Interviewer: The target is a bacterial DUF1445 domain-containing protein: MIGCSFSFEAELLAAGIEVRHITEGVNVPMYNTNLPLQGAGALHGNMVVSMRPIPASQVAKAVEVTAAIPRVHGAPIHVGNPASLGIKDLSHPDYGDPVTIKDGELPVFWPCGVTPQNAIM

The starting nanobody, numbered sequentially, is: QWQLVESGGGLVQAGGSLRLSCTASGFTVRGRASAWYRQTAGNEREWVAFIGVLGEALYAKSVKGRFTISRDNAKNTVYLQMNSLKPEDTAVYYCATLMLDEDGYWEYHWGQGTPVTVSS

This is the structural model for those sequences.
């Protein structure tokens, strides 16, 4: 089960940074990456990330306002080229919905949480 | 068990330089996002610099052009080169690395801090 924090989006909005999936009324786009999970105990597999396009002039502010929020998955892990994460096409997310990326915007990637499955065993 | 240990802080005159080091043990800094923060007494920690998984760097407006964050994967160490230091840069400097905990939450794991004092 994959969970993403919602509270850092409130910090983006409070700082005047548009959250594109909210504006477009869709679910945040999420992607499988080529980055293995590390430090997750018994959890395995690769990191899943969410993406939000942000004007290049606002990217540093987005990092600043989201990186300090504990326990809410707030810190970005990557800015820019999706191919470096093994993402072939931003318009085809593995989960959620695609969003519009405008000229002058950079994709900013946050890690999604990995919630242990309930005991279905 | 994980540790981050900062070093390189101290007393320096305005206009001077320091290089802070943050060495990880129990995990690798390769493939992880890291950051530097600073804190003055009575205030919340202030973000200073960020380095992403692939080495992309971002800086707070107050330090851009003067500070440089970098990572040496072979030494398992994140650095902050601080040039043209000002008295306003006086703070305790903390490094942080983004870690996935056993509960499935992504949280910064923090060092203990290294004090920097910039005298006029």
């Amino acid at each position: 089960m994959i969970g993403c924090s919602f509270s850092f989006e409130a910090e983006l909005l409070a700082a005047g940074i548009e959250v594109r999936h909210i504006t477009e009324g869709v679910n945040v786009p999420m992607y499988n990456t080529n980055l293995p999970l590390q430090g997750a105990g018994a959890l395995h597999g690769n990191m899943v990330v969410s993406m939000r396009p942000i004007p290049a002039s606002q990217v540093a502010k987005a990092v600043e306002v989201t990186a300090a929020i504990p326990r809410v998955h707030g810190a970005p892990i990557h800015v820019g080229n999706p191919a470096s994460l093994g993402i072939k096409d931003l318009s085809h997310p593995d989960y959620g919905d695609p969003v519009t990326i405008k000229d002058g915007e950079l994709p900013v990637f946050w890690p999604c949480g990995v919630t242990p499955q309930n005991a279905i065993m | 068990q994980w540790q981050l240990v900062e070093s390189g802080g101290g007393l320096v005159q305005a206009g001077g330089s320091l290089r802070l080091s943050c060495t990880a043990s129990g995990f690798t800094v390769r493939g992880r996002a890291s950051a530097w923060y600073r804190q003055t007494a009575g205030n919340e920690r202030e973000w200073v610099a960020f380095i992403g998984v692939l080495g992309e760097a971002l800086y707070a407006k107050s330090v851009k052009g003067r500070f440089t964050i970098s990572r040496d994967n072979a030494k398992n160490t994140v650095y902050l080169q601080m040039n043209s230091l000002k008295p306003e840069d006086t703070a305790v400097y903390y490094c942080a690395t983004l870690m996935l905990d056993e509960d499935g939450y992504w949280e910064y794991h923090w060092g203990q801090g290294t004090p920097v004092t910039v005298s006029s």

Designer: All structures and binding changes here are computed predictions, not laboratory measurements.

Interviewer: Does the replacement L98G strengthen, weaken or preserve binding?

Designer: It weakens it greatly, by this estimate. Leu98 in the binder's CDR3 loop rests against the target's Ala75 and Pro111. Glycine has no side chain, which probably leaves a hydrophobic gap, and no reliable binding arrangement emerges.

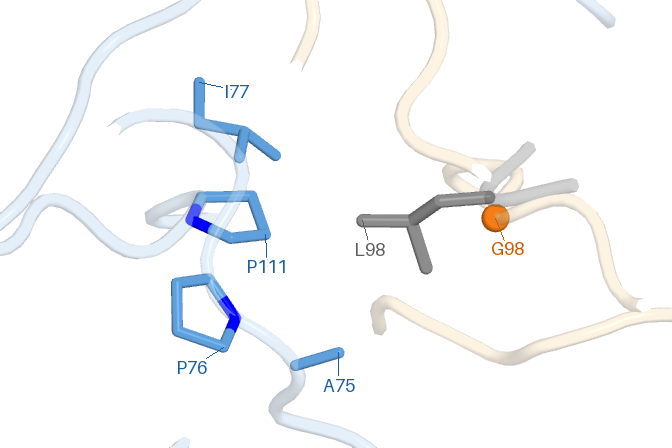
L98G near target Ala75 and Pro111, with the old side chain gray, the new one orange and target residues blue. Each close-up shows one of several predicted models, with close polar atoms joined by dashes; the text counts only contacts that most of the models share.

Interviewer: What is the expected effect of L58V?

Designer: It is expected to enhance binding greatly, and this design becomes the reference, the one later rounds build on and are compared with. In CDR2, Leu58 touches the target's Val59 and Val63. Valine keeps Val59 and trades Val63 for Ala60, so a shorter, branched side chain may fit this helix better.

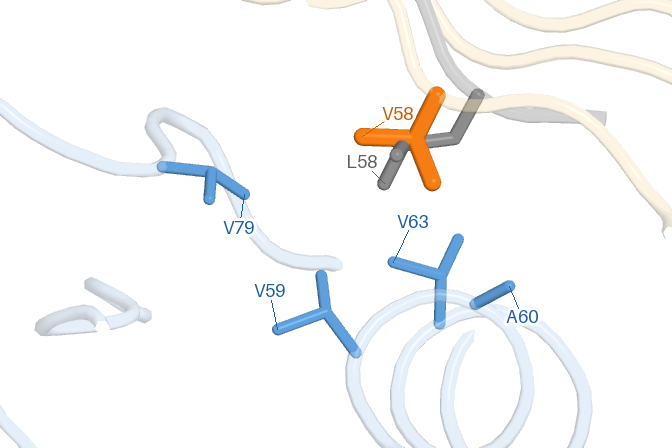
L58V beside target Val59, Ala60 and Val63.

Interviewer: How does predicted affinity change with L98R?

Designer: It falls sharply. As with glycine, the binder cannot be placed with confidence. Arginine is long and charged, which probably suits the target's nonpolar Ala75 and Pro111 no better than a gap does.

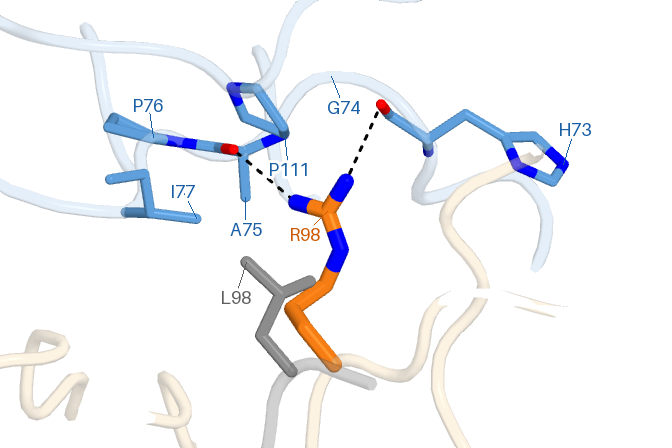
L98R among target His73, Ala75 and Pro111.

Interviewer: Is the binder improved by E56N?

Designer: It appears not; predicted binding is much worse. Glu56 in CDR2 hydrogen-bonds to the target's His78 and the backbone of Val79. Asparagine keeps only the Val79 bond, and the binder's Trp106 loses its backbone bond to target His73. Losing both length and negative charge may be the cost.

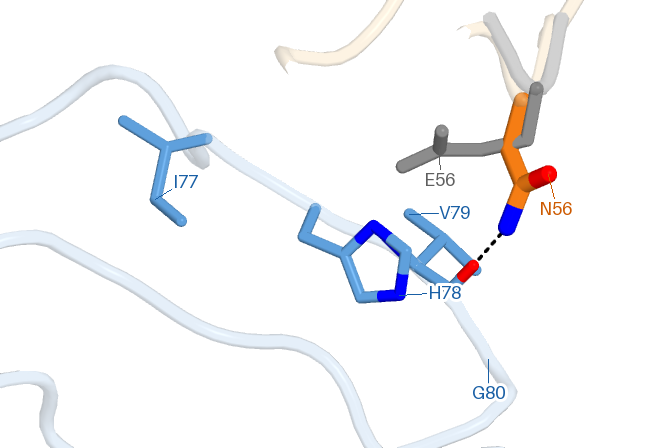
E56N next to target His78 and Val79.

Interviewer: What is your best estimate for W106M?

Designer: It weakens binding, by this estimate. Trp106 in CDR3 lies against the target's Leu37, Met47 and Pro111, and hydrogen-bonds with His73 and the Cys112 backbone. Methionine retains only Pro111, presumably because it lacks the broad ring and its hydrogen-bond donor.

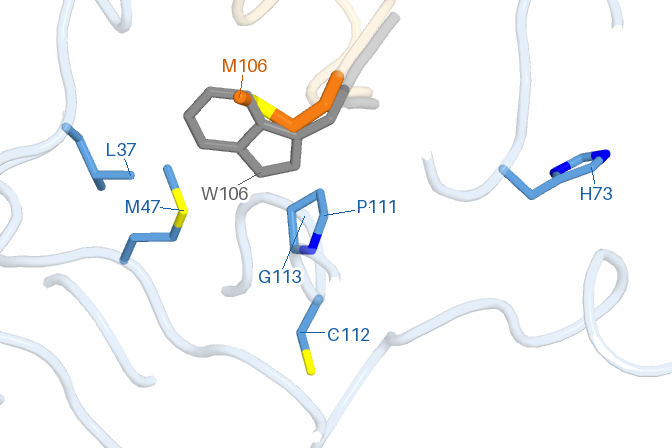
W106M with target Leu37, Met47, Pro111 and Cys112.

Interviewer: What should we expect from Y108F?

Designer: It is expected to diminish binding. Either ring at this CDR3 position touches the target's Ala67 and Ala75, so local contacts don't explain why the hydroxyl matters. Elsewhere, the binder's Arg32 loses a hydrogen bond to target Gln38, while its Trp106 gains packing against target His73.

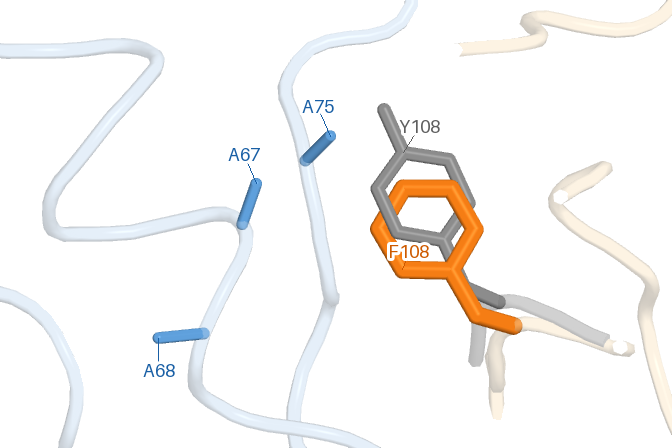
Y108F beside target Ala67, Ala68 and Ala75.

Interviewer: Describe the change in predicted affinity from F50K.

Designer: It drops steeply. Phe50 in CDR2 covers the target's Val63, Pro76 and Ile77. Lysine yields no dependable complex, probably because burying a charge against that hydrophobic patch is costly.

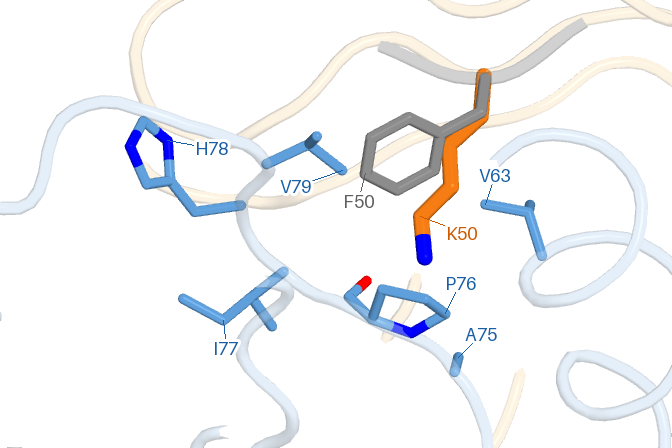
F50K overlaid on the earlier design's pose, near target Val63, Pro76 and Ile77.

Interviewer: Does Y105Q improve the binder?

Designer: It appears not; predicted binding hardly changes, so the reference stays. Tyr105 in CDR3 leans on the target's His73, whereas glutamine finds no lasting partner. Other binder contacts are gained at target Gln38 and Ala40 and lost at Arg71 and His73, perhaps balancing out.

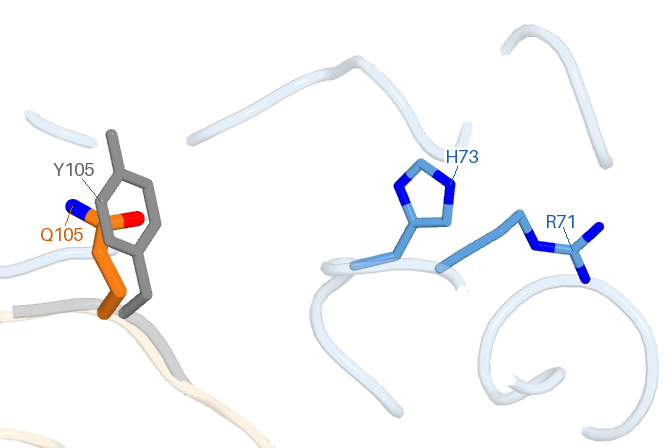
Y105Q near target Arg71 and His73.

Interviewer: Would G52Y strengthen, weaken or preserve binding?

Designer: It weakens it severely, by this estimate. Gly52 in CDR2 only grazes the target's Ile77, and with tyrosine no credible binding arrangement appears. There may simply be no room for a ring.

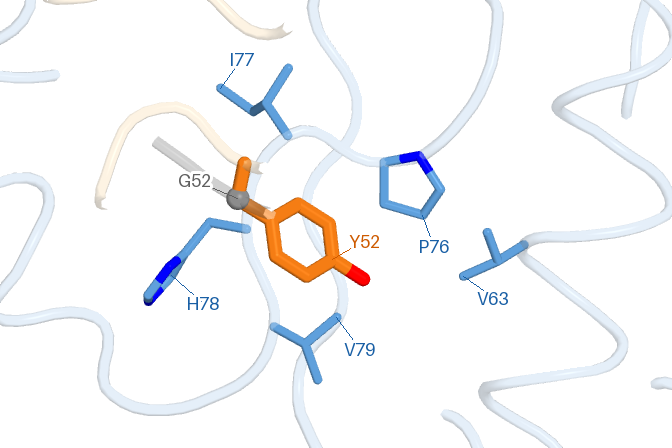
G52Y among target Val63, Pro76 and Ile77.

Interviewer: In short, what is the expected effect of L54F?

Designer: It is expected to enhance binding, and it joins L58V in the reference. Leu54 in CDR2 touches the target's His78 and Ser84. Phenylalanine keeps both and reaches Leu85, likely burying more hydrophobic surface, although the binder's Arg32 loses its hydrogen bond to target Gln38.

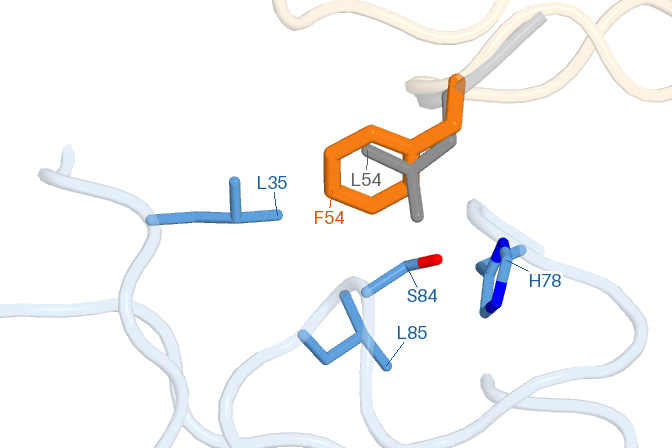
L54F with target His78, Ser84 and Leu85.

Interviewer: What happens to predicted affinity with V53A?

Designer: It rises, and the reference takes this replacement too. Alanine keeps this CDR2 position's packing and backbone hydrogen bond with the target's Ile77. It gives up target Leu35, which the binder's Phe54 now touches, so the smaller residue may make room for its neighbor. The gain comes despite binder Phe50 losing contact with target Ile77, and binder Glu56 losing its hold on target His78.

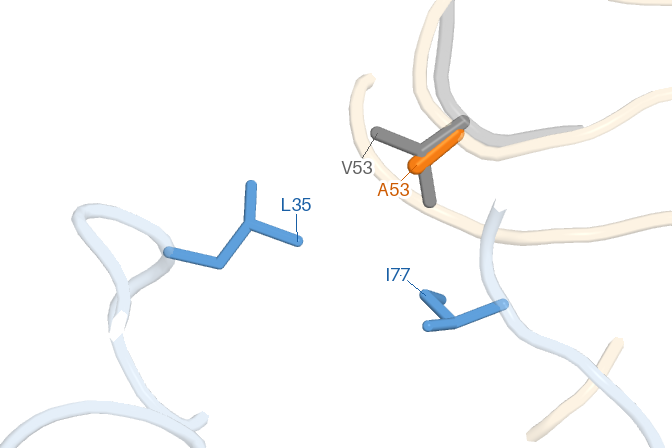
V53A beside target Leu35 and Ile77.

Interviewer: Is this updated reference improved by Y108F?

Designer: It appears not; predicted binding worsens again. Tyr108 now meets the target's Ala67, Ala68 and Ala75. Phenylalanine loses Ala68, and the binder's Glu107 slips off target Pro70. Both rounds suggest the hydroxyl helps, perhaps by positioning the loop.

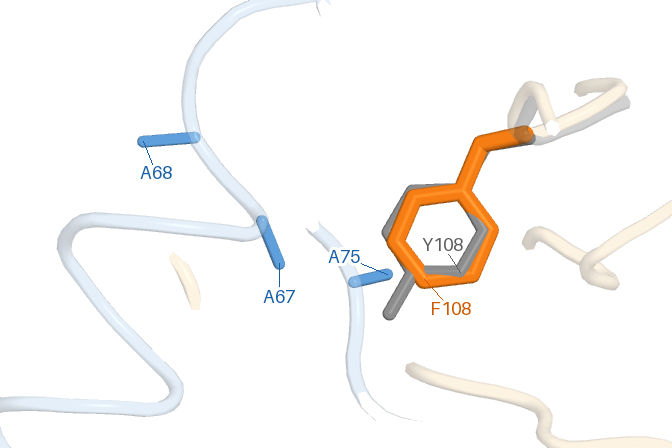
Y108F near target Ala67, Ala68 and Ala75.

Interviewer: What is your estimate for T28I?

Designer: It roughly preserves binding, by this estimate, and is not carried forward. Either residue at this CDR1 position only brushes the target's Gln38, so the extra hydrophobic surface probably has little to act on.

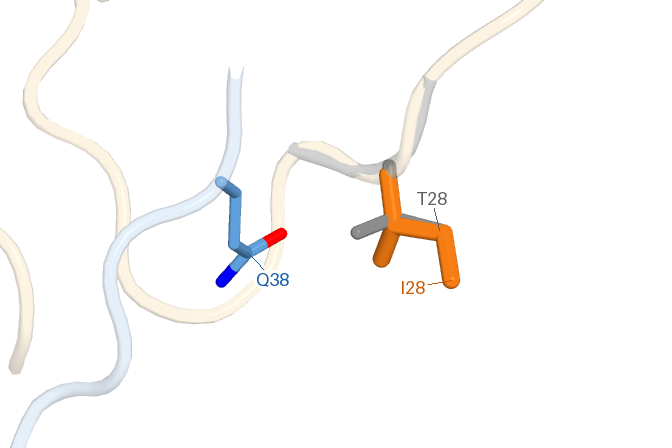
T28I near target Gln38.

Interviewer: What effect is expected from E56D?

Designer: It is expected to diminish binding. Glu56 now only skims the target's His78 and Val79, while aspartate packs and hydrogen-bonds with both. However, other binder residues lose contacts with target Ala68, Pro70 and Val114. The shorter side chain may gain its local grip by shifting the rest of the binder.

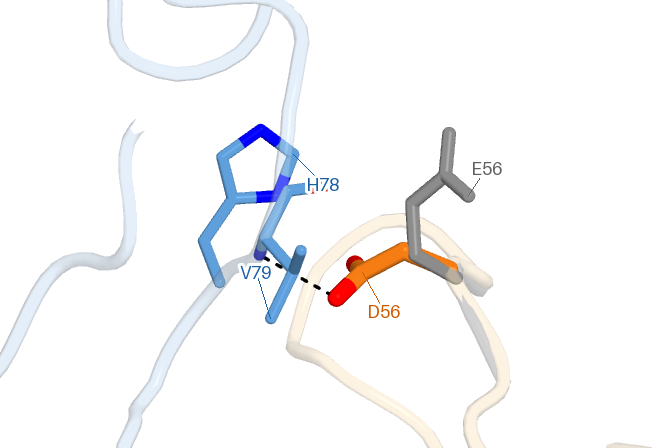
E56D beside target His78 and Val79.

Interviewer: How does predicted affinity respond to A33D?

Designer: It falls a long way. Ala33 in CDR1 sits against the target's Ile77. Aspartate leaves the binder's placement uncertain, probably because it pushes a charge onto a nonpolar side chain.

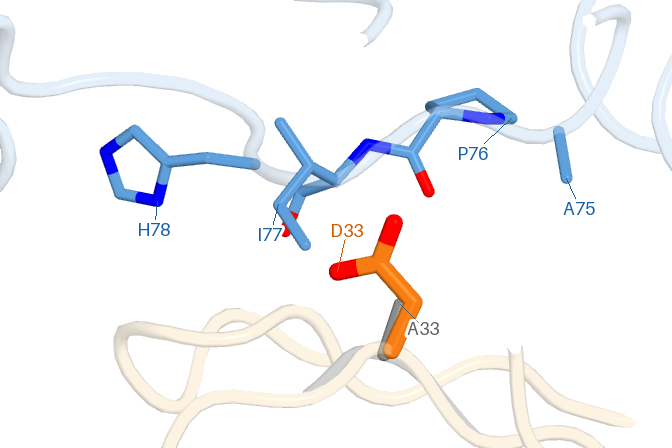
A33D overlaid on the earlier design's pose, near target Pro76 and Ile77.

Interviewer: Does G31L make a better binder?

Designer: It appears not; predicted binding is about the same, so the reference keeps glycine. Gly31 in CDR1 scarcely reaches the target's Leu35 and Ile77. Leucine does settle against Leu35, but that contact may be too peripheral to matter.

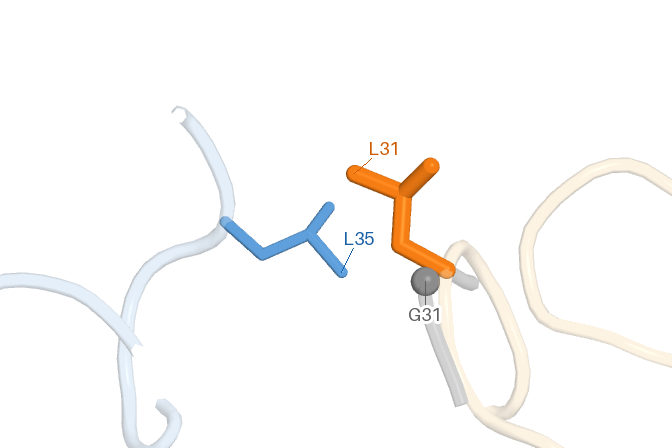
G31L next to target Leu35.

Interviewer: On the current reference, does G52Y strengthen, weaken or preserve binding?

Designer: It again weakens it severely, by this estimate. Glycine's faint contact with the target's Ile77 gives way to no trustworthy complex. The neighboring replacements apparently open no space for tyrosine.

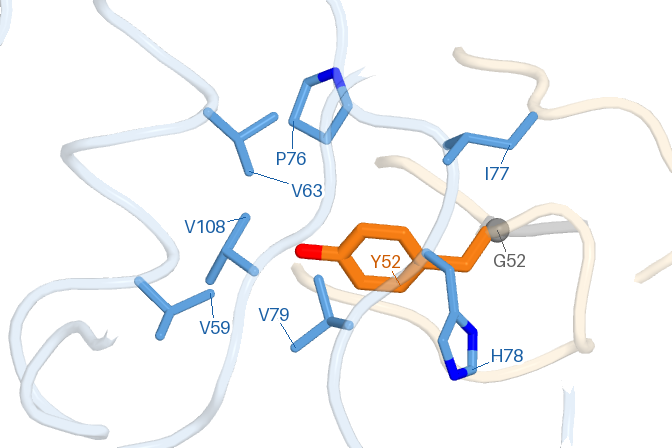
G52Y overlaid on the earlier design's pose, among target Val63, Ile77 and Val79.

Interviewer: What is the expected effect of W106L?

Designer: It is expected to diminish binding greatly. Leucine keeps the target's Met47 and Pro111 and adds Val114, but loses Leu37 and the hydrogen bonds to His73 and Cys112. The binder's framework contacts also shift. As with methionine, hydrophobicity alone seems unable to replace tryptophan.

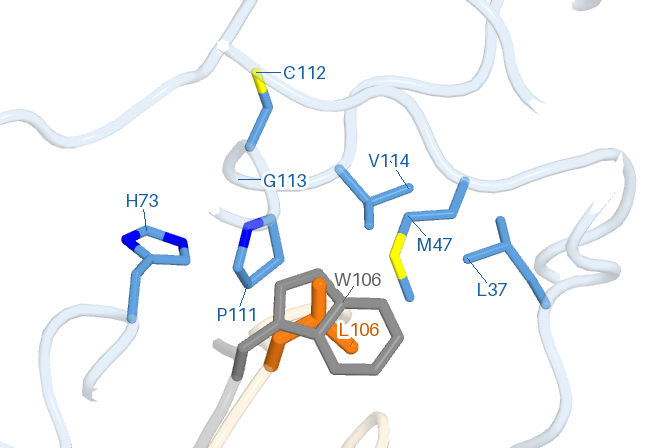
W106L with target Leu37, Met47, Pro111 and Val114.

Interviewer: Which design is best overall?

Designer: The one carrying V53A/L54F/L58V, which has a confidently modelled interface and is predicted to bind far better than the start: QWQLVESGGGLVQAGGSLRLSCTASGFTVRGRASAWYRQTAGNEREWVAFIGAFGEAVYAKSVKGRFTISRDNAKNTVYLQMNSLKPEDTAVYYCATLMLDEDGYWEYHWGQGTPVTVSS

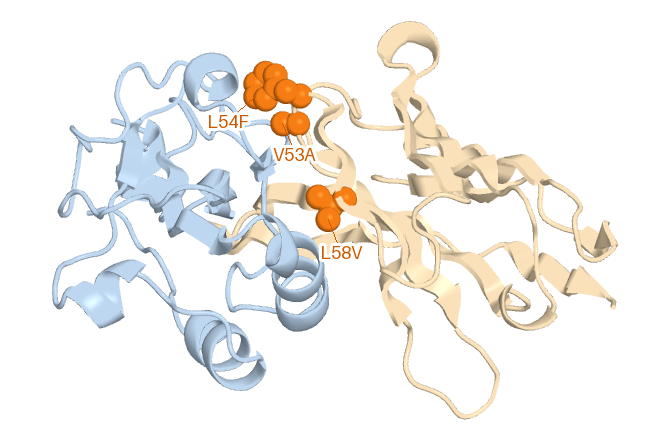
The final complex, with the target pale blue, the binder pale orange and the V53A/L54F/L58V side chains as orange spheres.

Interviewer: What does this target want from a binder?

Designer: The predictions favor closely fitted, mostly hydrophobic side chains. In the binder's CDR2, that means aromatic Phe50 and Phe54, small Gly52 and Ala53 beside target Ile77, and compact Val58 against the helix. Position 56 does better with glutamate than with either shorter residue.

In CDR3, they favor Leu98 against target Ala75 and Pro111, Trp106 for both packing and hydrogen bonding, and Tyr108 with its hydroxyl. The binder's Asp103 and Glu107 form salt bridges with target Arg71, and its framework Tyr37 and Trp47 add packing, though no round tests these. Positions 28, 31 and 105 tolerate the replacements tried, without gain.

The predictions argue against charges at binder positions 33, 50 and 98, a bulky ring at 52, and smaller side chains at 98 or 106.